Sequence Changes in a Nanobody against the Chaperone SicP

The target is the chaperone SicP from *Vibrio*.

Target sequence: MNHELLLNRLGEKLGLPLVFDQSNQCMLLLDEHLMVSIAPNDQDWMLRCMLTTVEPEIEGKTFKRALQLNHALNELGIGHIFYEESTRALIYQVRIHSPQNGDEIFEQLTEVVSQYEQLYTDFHQNNLSNEHVTSLGGVHYAD

Nanobody starting sequence: EVQLVESGGGVVQPGGSLRLSCVASRIISNYNAMAWYRQTPGNQRDWLATIISERIIFYADSVKGRFTVSRDNAKNTVYLQMNSLRPEDTALYYCRDIKNNYWGQGTLVTVSS

Predicted structure:
């Protein structure tokens, strides 16, 4: 199915008029702070979610936490966290393989946003300075 | 395995209100997206609303402004507040755990004079 048609149908579900911009991306802002970029890549869609900017004072703890969360994400098979040096940002990325219709895309987006919100909360509750147990998609792990 | 049980259905006159509940048998993460659907005989299930978190909620155009979804994570419960009910809202109402694709058995809502 055409990527622009799929994006339009997603927009109907979200109640937003969505378009790909000149950089072939669509940016969403959910709950006033959750930023999601949608970009087509061949037959797939790439979702990139801004988690946090890495602060120099706690850089080591921040990367350690990202690695711990990546272990859990790998076991769940739902994307990965990477570091973008130019912006000093941790990004949560998920590939949606060959989306076929608006319902499929919407359901996968809701799962990605759910996961993204959990990760975002982890980095913004100051958990990096404390060795707390974090729940991720029903998986628990201790620091 | 999670079991979902809907309740709160019944008979109501047009213009009335009902509040449906969906209770999970196990703790569901605050972040598991939950959805409401409805079905009339001989038709596919119609999506009504999805709640990802207490603050990220989406509605179908047919119910926007009349139905409100909420969740109480301490009670493992998702609610559907239905206002300004119409005869065409008569259906079997289901909740669904999107991530795990679990469905409840449904609760019947009948809107008739």
């Amino acid at each position: 199915m055409n990527h622009e048609l799929l994006l339009n149908r997603l927009g109907e579900k979200l109640g937003l008029p969505l378009v790909f911009d000149q950089s072939n991306q669509c940016m969403l802002l959910l709950d006033e702070h959750l930023m999601v970029s949608i970009a087509p890549n061949d037959q797939d869609w790439m979702l990139r979610c801004m988690l946090t900017t890495v602060e120099p004072e706690i850089e080591g703890k921040t990367f350690k936490r990202a690695l711990q969360l990546n272990h859990a994400l790998n076991e769940l098979g739902i994307g990965h966290i990477f570091y973008e040096e130019s912006t000093r940002a941790l990004i949560y990325q998920v590939r949606i393989h060959s989306p076929q219709n608006g319902d499929e895309i919407f359901e996968q987006l809701t799962e990605v946003v759910s996961q993204y919100e959990q990760l975002y909360t982890d980095f913004h509750q100051n958990n990096l300075s404390n060795e707390h147990v974090t729940s991720l998609g029903g998986v628990h792990y201790a620091d | 395995e999670v079991q979902l049980v809907e309740s709160g259905g019944g008979v109501v006159q047009p213009g009335g209100s009902l509040r449906l509940s969906c209770v999970a048998s196990r703790i569901i993460s605050n972040y598991n997206a939950m959805a409401w659907y409805r079905q009339t005989p001989g038709n596919q299930r119609d999506w009504l609303a999805t709640i990802i978190s207490e603050r990220i909620i989406f509605y179908a155009d047919s119910v926007k402004g009349r139905f409100t979804v909420s969740r109480d994570n301490a009670k493992n419960t998702v609610y559907l507040q239905m206002n300004s009910l119409r005869p065409e809202d008569t259906a079997l109402y289901y909740c669904r755990d999107i991530k795990n694709n679990y469905w409840g058995q449904g609760t019947l809502v009948t809107v008739s004079s």

The effects on binding reported below, like the structures, are computed predictions and not measurements. Residues are numbered sequentially along each chain shown.

1. The first round makes the change R96P in CDR3 of the starting nanobody, which serves as the parent sequence. It is predicted to be highly damaging. In the parent model, the binder's R96 forms a salt bridge with E107 on a helix of the target. With P96, the model no longer settles on a reliable placement, so no new contacts can be described. A likely reason is that proline has no charge with which to answer the acidic E107. The parent sequence stays as it was.

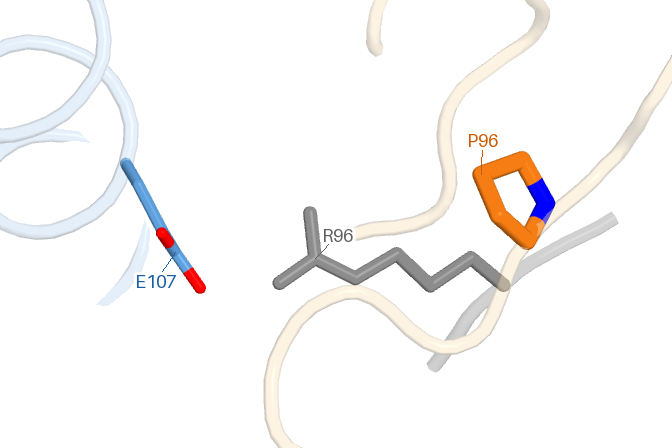
Close-up of R96P near target residue E107, with the old side chain in gray, the new one in orange and the target in blue. These views use one predicted model apiece and draw its polar contacts as dashes; the text goes by what most predictions agree on, which may be fewer bonds.

2. In the next round the change is R55Y, in CDR2, and predicted binding is much weaker. R55 of the parent sequence packs against target residue D31, in a loop, and forms a salt bridge with it. The tyrosine variant has no dependable modelled pose. Tyrosine is large enough to make contacts of its own, but it is uncharged, and the loss of the ionic partner for D31 probably matters here. The change is not carried forward.

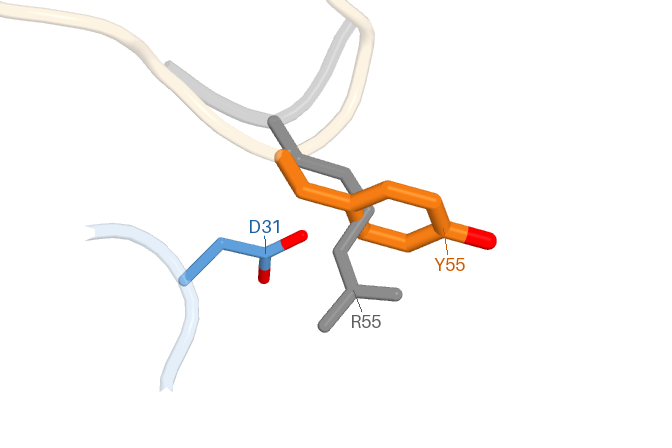
Close-up of R55Y near target residue D31.

3. This round combines two changes, Y31N in CDR1 and R96Y in CDR3. Together they are expected to reduce affinity severely. In the parent sequence, the backbone of Y31 hydrogen-bonds to target residue S114, while the residue also packs on S114, E117 and Q118 and hydrogen-bonds to T121. R96 again supplies the salt bridge to E107. Neither new residue can be placed with confidence. Asparagine is smaller than tyrosine and lacks its ring, and tyrosine at 96 lacks arginine's charge, so either change could plausibly contribute; the round cannot separate them. The parent sequence is kept.

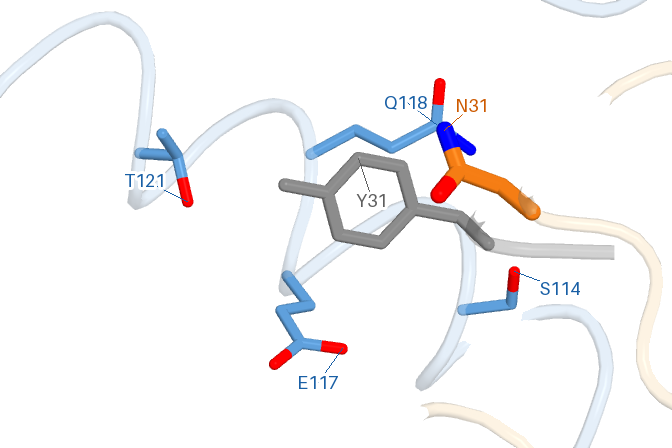
Close-up of Y31N near target residues S114, E117, Q118 and T121.

4. Two neighbouring parts of CDR2 change here: S53D and Y59F. The pair is predicted to diminish binding by a wide margin. S53 of the parent sequence hydrogen-bonds to target residue E117, whereas Y59 makes only slight contact with K13. The model offers no trustworthy arrangement for either replacement. Placing an acidic aspartate close to the acidic E117 would be expected to cause repulsion, which may explain much of the loss, although the contribution of Y59F remains unknown. Both changes are dropped.

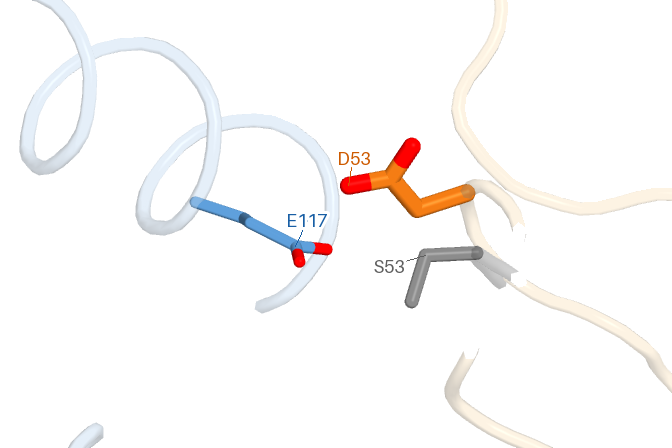
Close-up of S53D, laid onto the parent pose, near target residue E117.

5. The change F58R, also in CDR2, is tested alone, and predicted binding is greatly reduced. In the parent sequence, F58 packs on L14 and F106 of the target, two hydrophobic residues. No secure pose is found for the arginine variant. Replacing an aromatic, nonpolar side chain with a charged one probably suits this greasy surface poorly, and the basic K13 lies nearby as well. The parent sequence remains unchanged.

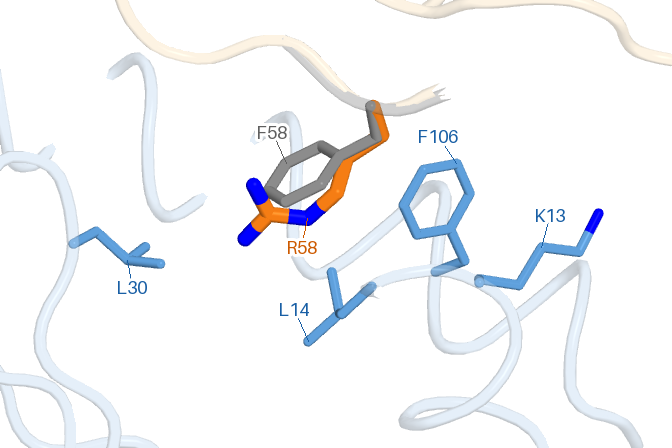
Close-up of F58R, laid onto the parent pose, near target residues K13, L14, L30 and F106.

6. R55L and R96N are made together, and the double variant is predicted to be strongly damaging. Both parent residues are arginines paired with acids on the target: R55 with D31, and R96 with E107. The modelled position of the variant is too uncertain to yield contacts for L55 or N96. Neither leucine nor asparagine carries a charge, so the loss of one or both ionic pairs is a reasonable explanation. Which change costs more cannot be told from this round, and neither is retained.

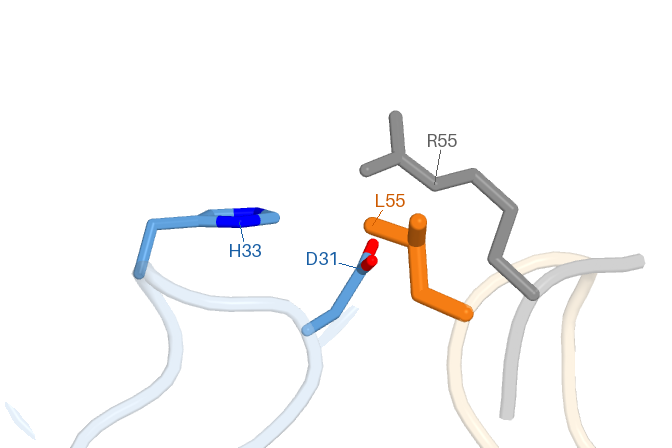
Close-up of R55L, laid onto the parent pose, near target residues D31 and H33.

7. Here I52H in CDR2 is paired with R96E in CDR3, and the combination is expected to reduce affinity sharply. I52 of the parent sequence packs on T110, V113 and S114 along a target helix, and R96 forms its salt bridge with E107. Once more the variant lacks a pose that can be relied on. Glutamate at 96 would set a negative charge against the negative E107, a likely source of trouble, while the polar histidine may also fit less well beside V113. The effects are not separated, and the parent sequence stands.

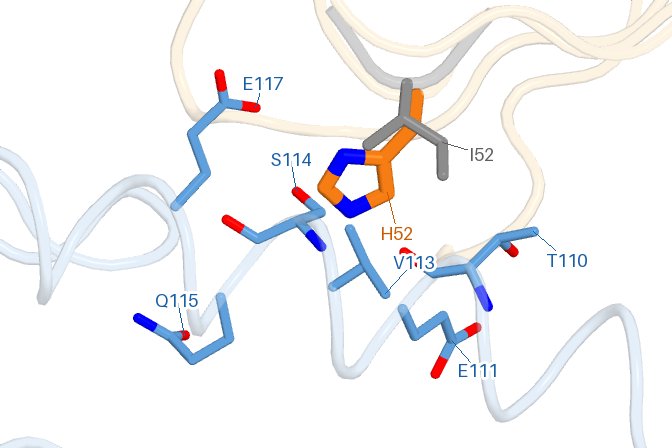
Close-up of I52H, laid onto the parent pose, near target residues T110, E111, V113, S114, Q115 and E117.

8. A single small change, T50A in CDR2, comes next, and it too is predicted to be very damaging. In the parent sequence, T50 packs on target residue F106, the same aromatic residue that F58 and W47 of the binder contact. The alanine variant gives no firm modelled placement. Alanine is smaller and offers less surface to F106, which may contribute, though so modest a trimming does not obviously account for so large a loss. T50 is kept.

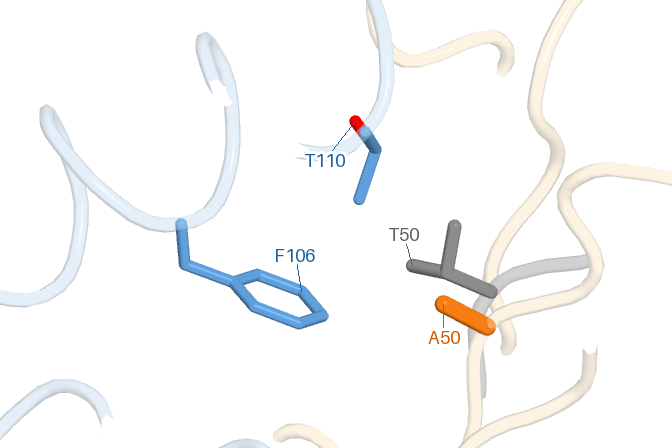
Close-up of T50A near target residues F106 and T110.

9. This round joins A33P in CDR1 with I52V in CDR2, and predicted binding is far stronger. A33 of the parent sequence only grazes target residue T110; P33 packs on both T110 and S114. V52 keeps the contacts that I52 made with T110, V113 and S114, although Y31 loses its hydrogen bond to T121. The larger nonpolar surface at position 33 plausibly helps, but the two changes are not tested apart. Both are carried forward, and the sequence containing them becomes the new parent.

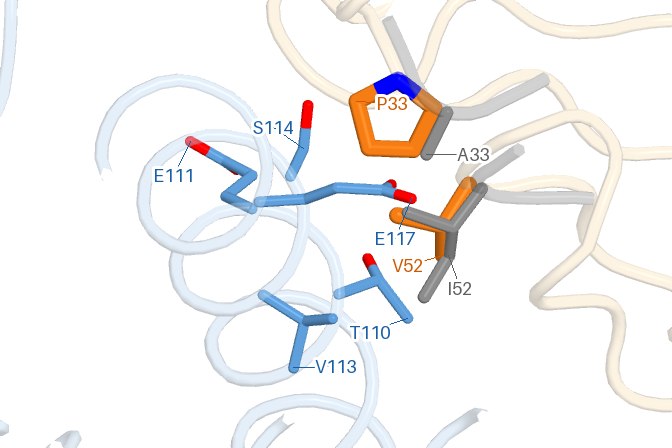
Close-up of I52V and A33P near target residues T110, E111, V113, S114 and E117.

10. Starting from that new parent sequence, the round introduces Y31I in CDR1 and V52L in CDR2. Together they are predicted to weaken binding greatly. Before the change, the backbone of Y31 hydrogen-bonds to target residue S114 and the residue packs on Q118, while V52 packs on T110, V113 and S114. Afterwards, neither residue has a modelled position worth interpreting. Isoleucine lacks the aromatic ring of tyrosine, and leucine is bulkier than valine; either difference may be responsible. The parent sequence from round 9 is retained.

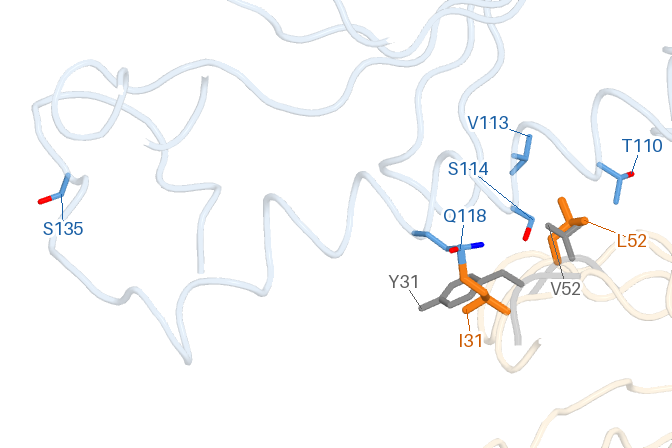
Close-up of Y31I and V52L near target residues T110, V113, S114, Q118 and S135.

11. Two asparagines become arginines, N30R in CDR1 and N100R in CDR3, and predicted binding is essentially unchanged. Neither asparagine has a lasting contact with the target in the parent model, and neither arginine gains one. The lack of contact is consistent with the lack of effect. The pair is predicted to be tolerated but brings no advantage, so it is not carried forward.

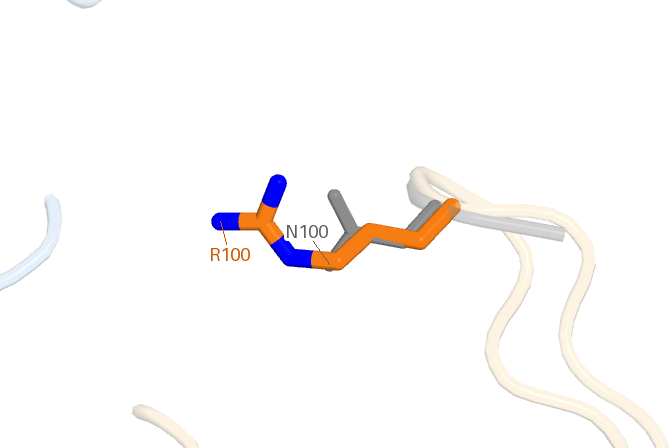
Close-up of N100R, with no target residue close enough to be drawn.

12. Position 55 in CDR2 is revisited with R55P, and the change is expected to lower affinity drastically. The parent sequence's R55 still packs on target residue D31 and holds a salt bridge with it. The proline variant cannot be positioned convincingly. As with the other uncharged residues tried at this position, proline cannot replace the ionic pairing, which is the probable reason for the loss. Arginine stays.

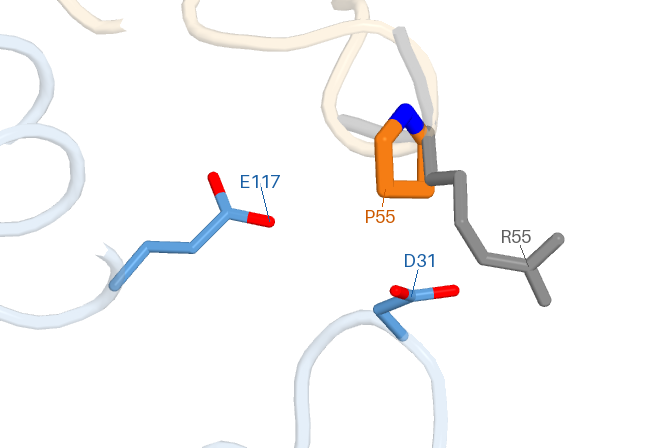
Close-up of R55P, laid onto the parent pose, near target residues D31 and E117.

13. The change I57K, in CDR2, is predicted to be advantageous, by a plain margin. Yet I57 makes no steady contact with the target in the parent sequence, and K57 makes none either. The contacts therefore do not explain the gain. K57 is nevertheless carried forward into the new parent sequence.

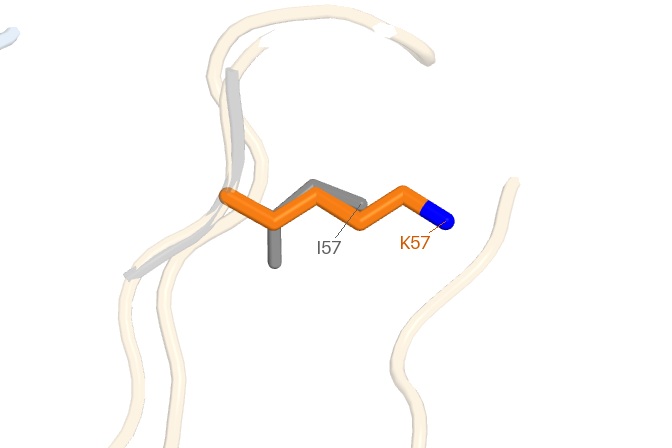
Close-up of I57K, with no target residue close enough to be drawn.

14. S29V and N32R, both in CDR1, are introduced together, and the pair is predicted to boost binding clearly. Position 29 has no steady target contact before or after, and position 32 only brushes target residue S114 in both cases. Elsewhere, P33 now packs on E111, Y37 hydrogen-bonds to E107 and T50 packs on T110, while the Y31 backbone loses its hydrogen bond to S114 and I56 no longer packs on V113. These shifts may account for the gain, but the contacts do not show which change matters. Both enter the new parent sequence.

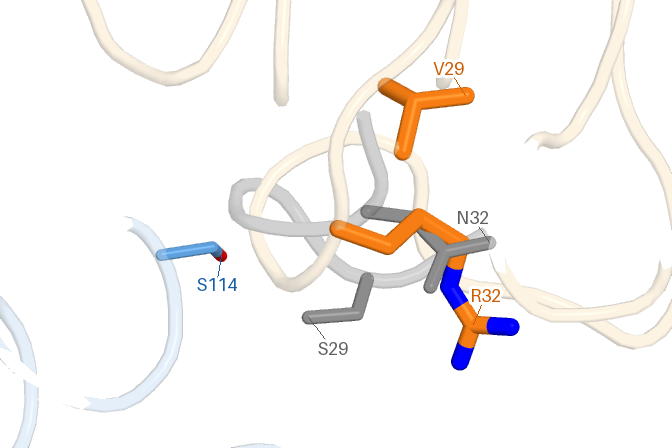
Close-up of N32R and S29V near target residue S114.

15. Two further CDR1 changes, Y31V and P33L, are made together, and predicted binding is reduced, though less severely than in the rounds without a reliable pose. Y31 of the parent sequence has only light contact with S114, Q118, S135, G137 and G138 of the target, and V31 has no steady contact at all. L33 keeps T110 and E111 but gives up S114. R32 gains packing on Q118, while I98 loses its packing on E107 and E111. The lost contacts probably outweigh the gained one, but the two changes remain unseparated. Neither is kept.

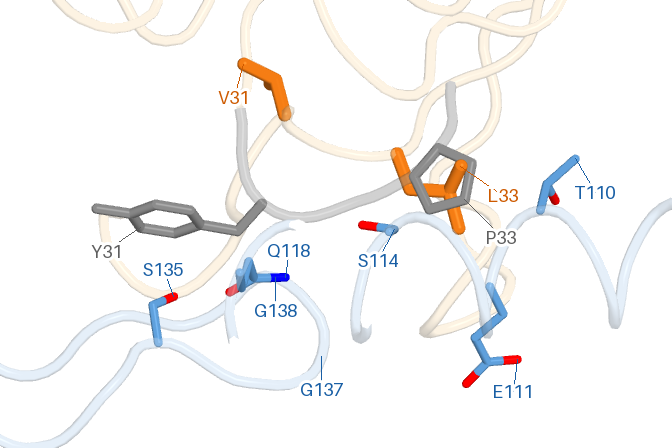
Close-up of P33L and Y31V near target residues T110, E111, S114, Q118, S135, G137 and G138.

16. N100R in CDR3 is now made alone, and predicted binding is again about the same. N100 has no steady contact in the parent sequence, whereas R100 forms a salt bridge with target residue D143. Opposite charges explain the pairing, but it adds no discernible predicted benefit. The parent sequence is left unaltered.

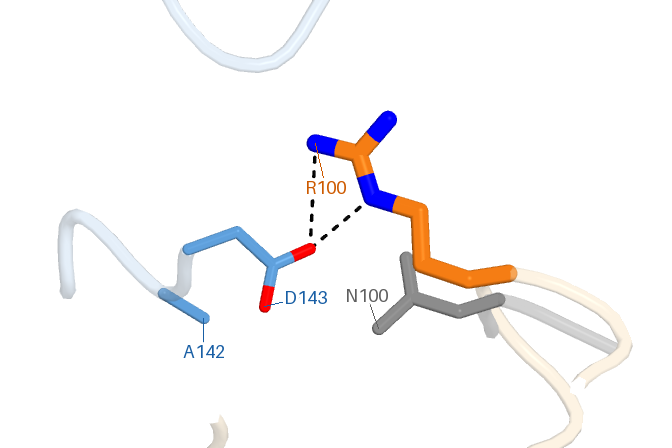
Close-up of N100R near target residues A142 and D143.

The best design is therefore the parent sequence established in round 14, which carries S29V, N32R, A33P, I52V and I57K. Its predicted binding is far stronger than that of the starting design, and its modelled interface is confident.

Final nanobody sequence: EVQLVESGGGVVQPGGSLRLSCVASRIIVNYRPMAWYRQTPGNQRDWLATIVSERIKFYADSVKGRFTVSRDNAKNTVYLQMNSLRPEDTALYYCRDIKNNYWGQGTLVTVSS

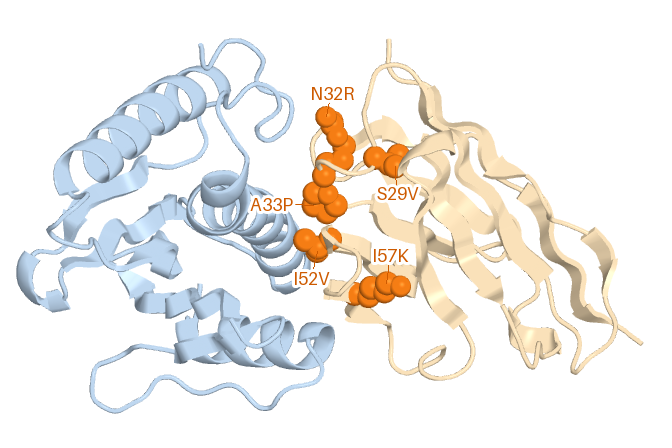
The whole final complex, with the target in pale blue, the binder in pale orange and the side chains that differ from the start as orange spheres.

For this target, the predictions favor a binder that matches acidic residues with basic ones and covers the nonpolar helix surface with fitted side chains. Position 55 needs arginine to pair with D31: two uncharged replacements fail alone and a third fails in a pair. Position 96 likewise favors arginine opposite E107; proline fails alone, and tyrosine, asparagine and glutamate fail in combinations. Position 58 wants an aromatic, nonpolar residue against L14 and F106, not a charge, and position 50 favors threonine over alanine. At position 53, serine hydrogen-bonds to E117, and an added acid there is best avoided, although that evidence comes from a paired change. Valine at 52 and proline at 33 appear together in the strong gain, so their separate worth is unproven; histidine or leucine at 52 and leucine at 33 appear only in losing pairs. Tyrosine at 31 also seems worth keeping, with the same reservation. Lysine at 57 is favored without a visible contact to explain it, as is the pair of valine at 29 and arginine at 32. Finally, a new salt bridge is no guarantee of stronger predicted binding, as arginine at 100 shows.